Designing a minibinder against acyl carrier protein phosphodiesterase

A phenylalanine on a helix of bacterial acyl carrier protein phosphodiesterase offers a broad, greasy ring for another protein to lean on. This enzyme is our target, and we start from a 64-residue helical minibinder. Every structure and binding effect here is computed rather than measured.

Target sequence: MNYLAHIFLSGTDSQVKIGNFIGDFVKGNQLNSQPSRIRAGIVLHRKIDSFTDSHPVVIETIGMLRPVFGRYSGIVVDMYFDYFLAVSFSDYAGVRLNTFAFRFYVDLLFYYKYLPIKVKRFVFHFITTNRLKRYSTLEGLKSSLQIMSNHKIPAIDPDKTIDFLILNHDELEEKFHQFFPDLIQFVKSEFI

Starting binder: MSRIERAIESLEEIREGLEEFREERREERELAPPTEEEARQDALTEGMLRAVEALLRILKRLAQ

Structure prediction before any mutation:
């Protein structure tokens, strides 16, 4: 899963949201320097990714993408699933995506001192472009894919990725709605 | 006092980050006029800087 799902699954604790957001940027010994609730969010991030990567529906969806996207199929599924979460966000969260995003941007500023240096370098761009809201449109998703292609994974073709999503939209959406309730239930069981 | 001092330190870091972000955007855009989206982003950045600077003035007064 990508940023939106991780932040949503963190529940209402702002520090857990921050931890989940920064989870990929914090390595071994850096974990101990974080406040306990931020550490809990980092641990949750890793559990969400582990559960997702082993889930039968996700494995099946990756298999569907493999002929087109090869070794990047998992990353593309994560982008597609954040898109489907964003377009159906009020159904899952009971609040509007823009309200949820704004609250999280406030959390990012409030906990700014705990952000890794790599995160501090992009956080203002993340906020000012309303990155969480951008997942809710094909144009916004394409923009996020373009950033990824330009800076991290040149092999990902944004146009091809959007075309595949449009062609297979209903099937991919169905896979998301089969998978995501299981992930929600898993996360709930980890907090009780 | 340590709560006020921590708030000042945090706001100083945010201000510095915002100033660096603003400078990077100016350099990337060169002399071209901003697009509508870029103008909106600039306005948000300036608004955040003004708010942070106002809070810093208040908190520094309260600290000494």
């Amino acid at each position: 899963m990508n940023y939106l799902a991780h932040i949503f699954l963190s529940g209402t604790d702002s520090q857990v949201k921050i931890g989940n957001f920064i989870g990929d940027f914090v390595k071994g010994n850096q974990l101990n320097s974080q406040p306990s609730r931020i550490r809990a969010g980092i641990v949750l991030h890793r559990k969400i990714d582990s559960f997702t990567d082993s889930h039968p529906v996700v494995i099946e969806t990756i298999g569907m993408l493999r002929p087109v996207f090869g070794r990047y199929s998992g990353i593309v599924v994560d982008m597609y699933f954040d898109y489907f979460l964003a377009v159906s966000f009020s159904d899952y969260a009971g609040v509007r995506l823009n309200t949820f995003a704004f609250r999280f941007y406030v959390d990012l500023l409030f906990y700014y001192k705990y952000l890794p240096i790599k995160v501090k370098r992009f956080v203002f761009h993340f906020i000012t472009t309303n990155r969480l809201k951008r997942y809710s449109t094909l144009e916004g998703l394409k923009s996020s894919l373009q950033i990824m292609s330009n800076h991290k994974i040149p092999a990902i073709d944004p146009d091809k990725t959007i075309d595949f999503l449009i062609l297979n939209h209903d099937e991919l959406e169905e896979k998301f709605h089969q998978f995501f309730p299981d992930l929600i239930q898993f996360v709930k069981s980890e907090f009780i | 006092m340590s709560r006020i001092e921590r708030a000042i330190e945090s706001l100083e870091e945010i201000r510095e980050g915002l100033e660096e972000f603003r400078e990077e955007r100016r350099e990337e855009r060169e002399l071209a006029p901003p697009t509508e989206e870029e103008a909106r982003q600039d306005a948000l950045t300036e608004g955040m800087l003004r708010a942070v600077e106002a809070l810093l003035r208040i908190l520094k007064r309260l600290a000494q």

That phenylalanine is F124, and the binder's first helix meets it with I14, L18 and F21. The second helix rests against target T128 and T129. Each mutant is compared with the incumbent, the best design so far.

1. Problem: What does F21L do to the binder's recognition of the target? Solution: Predicted recognition suffers. Binder F21 lies against target F124 and H125, whereas the leucine mutant cannot be placed with confidence. Leucine is still hydrophobic, but its smaller, branched side chain probably matches those rings less well than a flat face does. F21 stays.

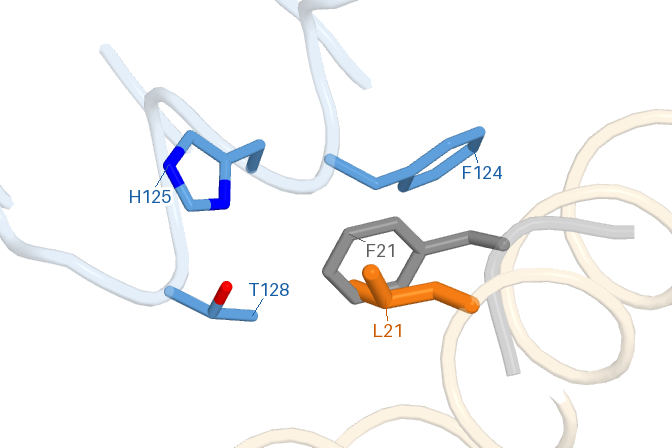
F21L beside target F124, H125 and T128, with the old side chain gray, the new one orange and target residues blue. Throughout, dashed lines are the polar contacts of just the one model drawn; a bond that most other predictions lack is treated as absent in the text.

2. Problem: Is binding preserved in the Q41E mutant? Solution: Yes, predicted binding is essentially preserved. On the second helix, glutamate keeps glutamine's packing against target T128 and T129 and adds a salt bridge to R134. The cost of drawing charges out of water may cancel the gain. The incumbent keeps Q41.

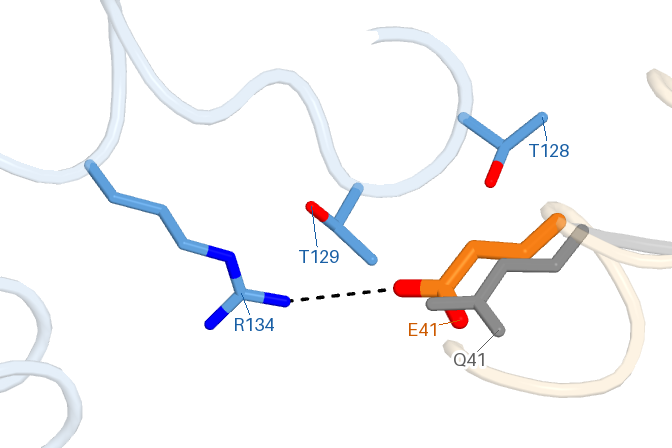
Q41E with target T128, T129 and R134.

3. Problem: How would F21Q change the interaction with the target? Solution: It is expected to weaken it. The ring that meets target F124 and H125 gives way to a flexible, polar amide, and no reliable binding arrangement emerges. Lost aromatic packing is a plausible cause, and the mutation is dropped.

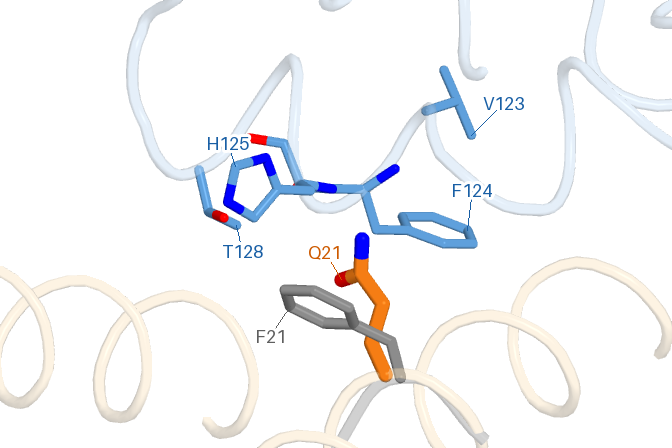
F21Q laid onto the earlier design's pose, with target V123, F124, H125 and T128.

4. Problem: What effect does E13D have on recognition? Solution: Modelled recognition looks essentially the same. E13, on the first helix, touches target Y112 and forms a salt bridge with K120. The shorter aspartate keeps only the Y112 contact, suggesting that the bridge contributes little here. E13 remains.

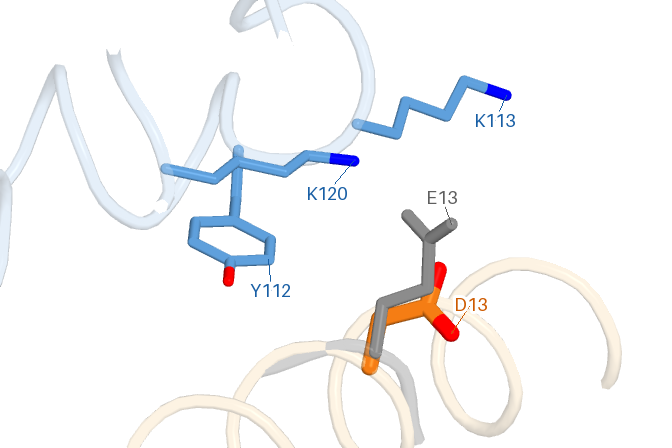
E13D with target Y112, K113 and K120.

5. Problem: Is binding preserved with F21Y? Solution: It is predicted to be preserved and improved. Tyrosine retains the packing against target F124 and H125 and adds hydrogen bonds to H125 and T128. Its hydroxyl appears to suit the polar edge of this patch while its ring does the old job. This mutant becomes the incumbent.

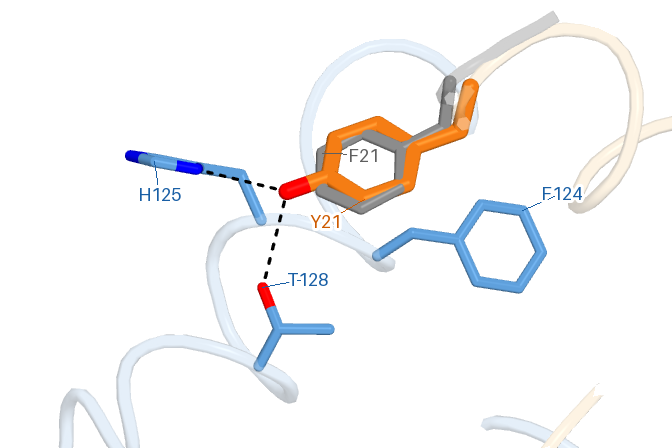
F21Y with target F124, H125 and T128.

6. Problem: How would D42S change the interaction? Solution: The prediction is that it likely wouldn't change it. Neither aspartate nor serine makes a lasting target contact from this second-helix position, which may be why removing the charge matters so little. D42 is retained.

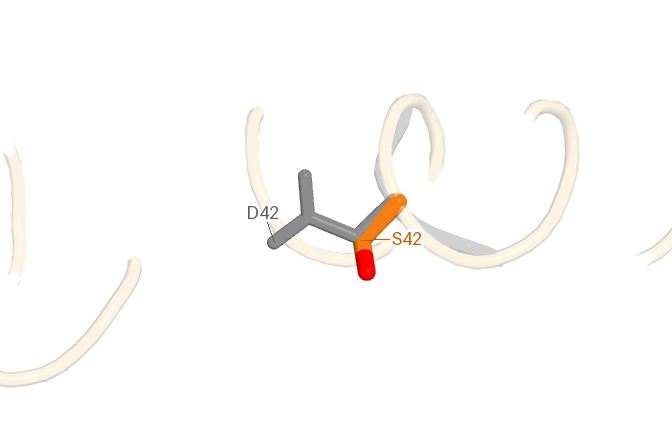
D42S, with no target residue close enough to be drawn.

7. Problem: How does R25A affect recognition of the target? Solution: Computed recognition suffers. R25, on the first helix, only grazes target H125, yet the alanine mutant has no dependable placement. So faint a contact does not explain the result, although arginine's charge or length could matter indirectly. R25 stays.

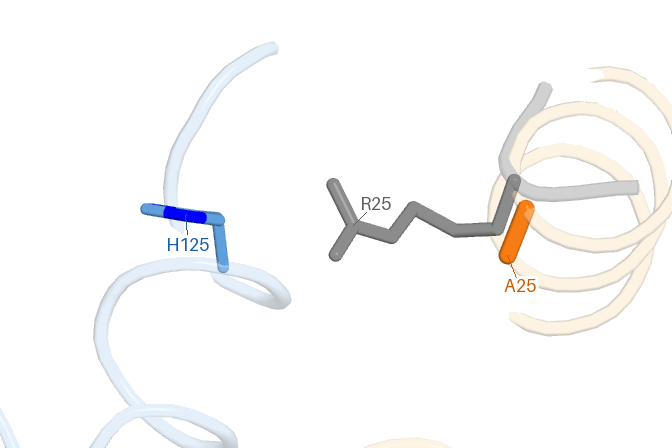
R25A with target H125.

8. Problem: Is binding preserved in the I14E mutant? Solution: No, predicted binding is greatly reduced. In the incumbent, this first-helix isoleucine nestles against target L109 and Y112. With glutamate, the binder's position becomes uncertain, perhaps because a negative charge is costly to bury against those largely nonpolar side chains. The mutation is discarded.

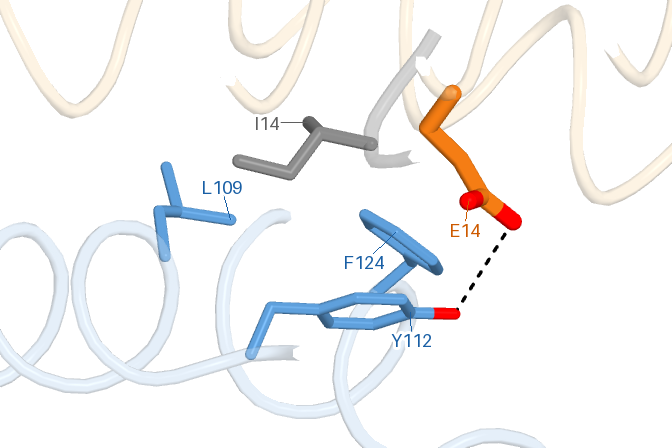
I14E with target L109, Y112 and F124.

9. Problem: How would M48Q alter the interaction? Solution: It is predicted to weaken it sharply. M48 reaches from the second helix to target I127, while the glutamine mutant yields no trustworthy complex. The two side chains are similar in size, so the likely trouble is a polar amide where hydrophobic contact is needed. M48 is kept.

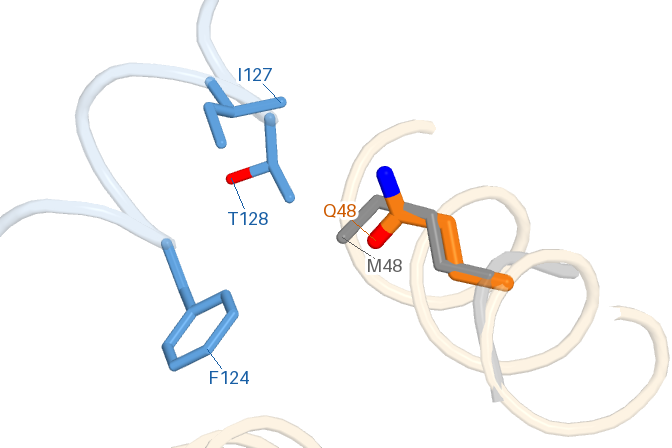
M48Q laid onto the earlier design's pose, with target F124, I127 and T128.

10. Problem: What does Y21E do to recognition? Solution: Modelled recognition suffers badly. Binder Y21 lies against target F124 and H125 and hydrogen-bonds to H125 and T128, but the mutant settles into no clear orientation. Glutamate can accept hydrogen bonds, yet it presumably cannot replace the ring's packing surface. The incumbent stands.

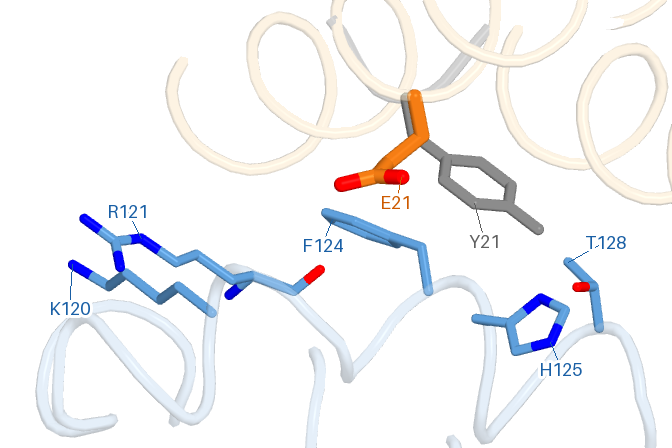
Y21E laid onto the earlier design's pose, with target K120, R121, F124, H125 and T128.

11. Problem: Is binding preserved with Y21W? Solution: No, computed binding falls steeply. Tyrosine's contacts with target F124, H125 and T128 give way to an uncertain interface. Tryptophan is aromatic but bulkier and lacks the hydroxyl, suggesting that the size and shape of the ring matter too. Y21 stays.

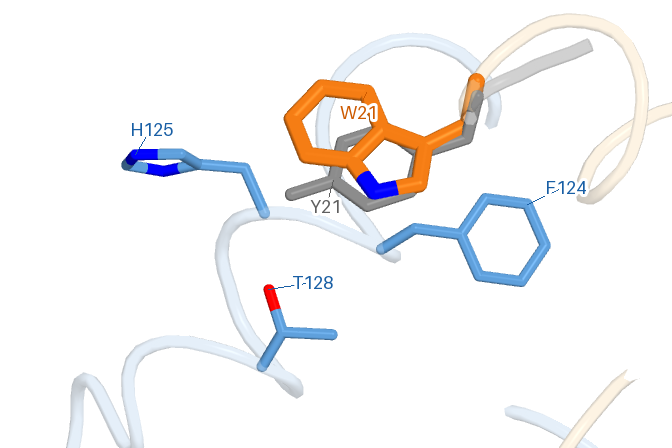
Y21W with target F124, H125 and T128.

12. Problem: How would Y21M change the interaction? Solution: It is expected to weaken it greatly. No convincing fit emerges for the methionine mutant. Its flexible, hydrophobic chain offers neither a flat face for target F124 nor a hydroxyl for H125 and T128, which may account for the loss. The mutation is set aside.

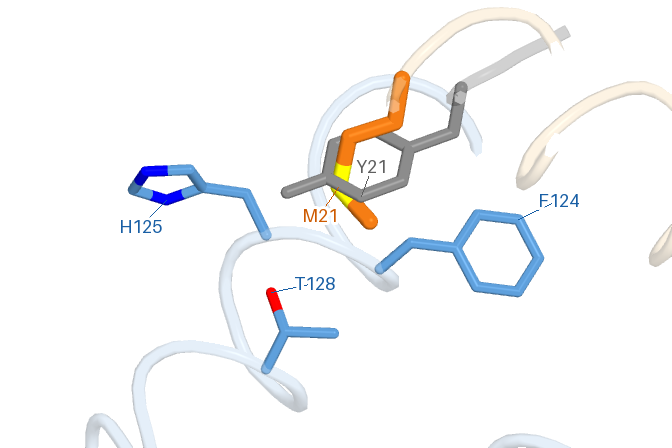
Y21M with target F124, H125 and T128.

13. Problem: What effect does R6E have on recognition? Solution: Predicted recognition improves greatly. Neither residue holds a steady target contact from this spot early in the first helix, so direct contacts do not explain the gain. Reversing the charge may suit target lysines such as K113 at a distance. R6E joins F21Y in the incumbent.

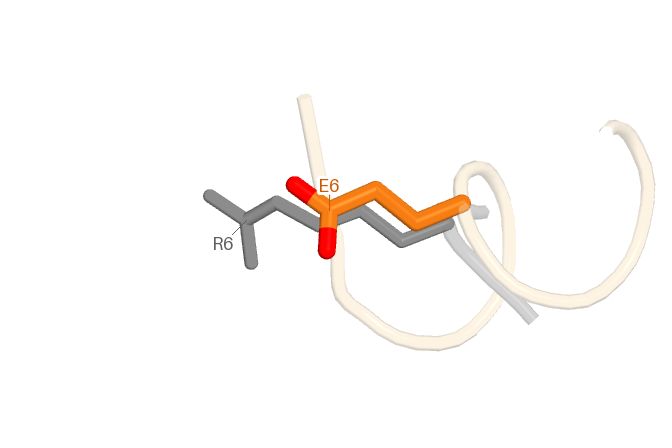
R6E, with no target residue near enough to be shown.

14. Problem: Is binding preserved in the I14S mutant? Solution: It is preserved and improved in the prediction. Isoleucine rests against target L109, Y112 and F124. Serine keeps the Y112 contact and hydrogen-bonds to the backbone of L109. Elsewhere, binder E6 gains a hydrogen bond to target Y114, binder A7 meets target F110, and binder E9 forms a salt bridge with target K113, while binder M48 loses a contact with target L109. A small, neutral side chain may let the first helix settle into a better position without burying a charge, as glutamate might. I14S is carried forward.

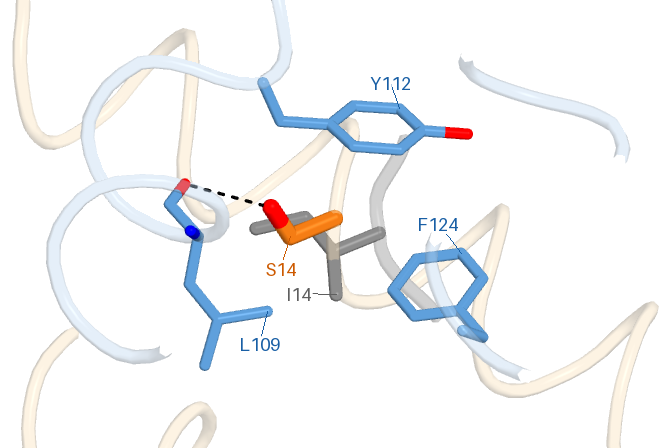
I14S with target L109, Y112 and F124.

15. Problem: How would R25K alter the interaction? Solution: It likely wouldn't change the modelled interaction. R25 has no persistent target contact in this incumbent, and lysine merely brushes target H125. Alongside the alanine result, this suggests that either long, positive side chain will serve. The incumbent keeps R25.

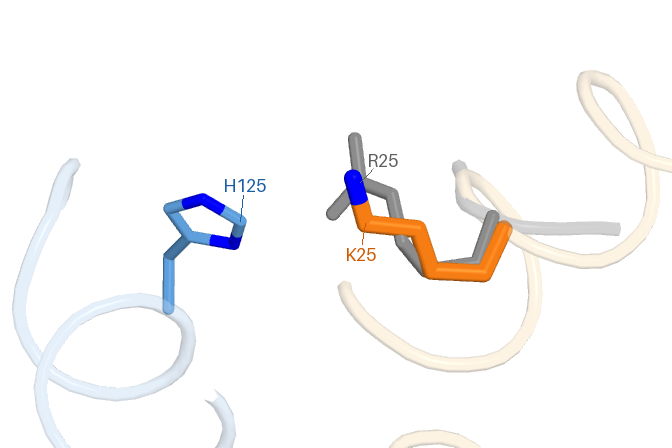
R25K with target H125.

The best design overall is R6E/I14S/F21Y. It is predicted to bind far better than the starting binder, and its interface is modelled with confidence.

Final binder: MSRIEEAIESLEESREGLEEYREERREERELAPPTEEEARQDALTEGMLRAVEALLRILKRLAQ

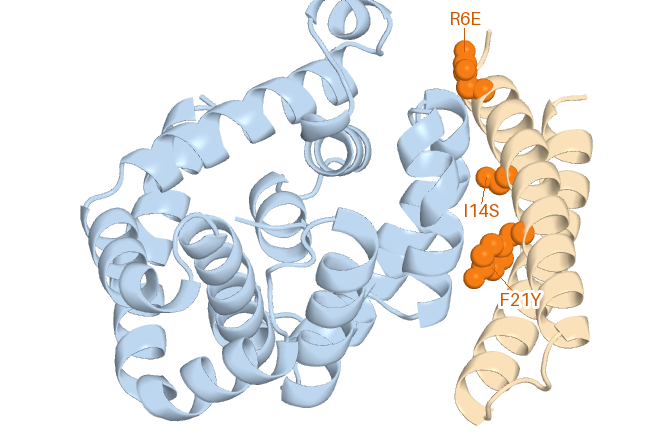
The whole final complex, with the target pale blue, the binder pale orange and the R6E/I14S/F21Y side chains as orange spheres.

So what does this target want? At the patch formed by target F124, H125 and T128, the predictions favor tyrosine at binder position 21, combining a ring with hydrogen bonds, while binder L18 also covers F124. On the second helix, they favor hydrophobic methionine at position 48 against target I127. Binder Q41 and L44 rest on target T128, and glutamate is tolerated at 41.

Along target L109 through Y114, the predictions favor a small, neutral serine at binder position 14 and glutamate over arginine at position 6. Binder S10 and S14 hydrogen-bond to the target backbone, binder A7, L11 and L55 cover target F110, and binder E6 and E9 pair with target K113. Among these positions, only 6 and 14 are tested by mutation.

The predictions argue against leucine, methionine, glutamine, glutamate or tryptophan at binder position 21, glutamate at 14 and glutamine at 48. They also favor keeping a long, positive side chain at 25 over trimming it to alanine, even though it hardly meets the target.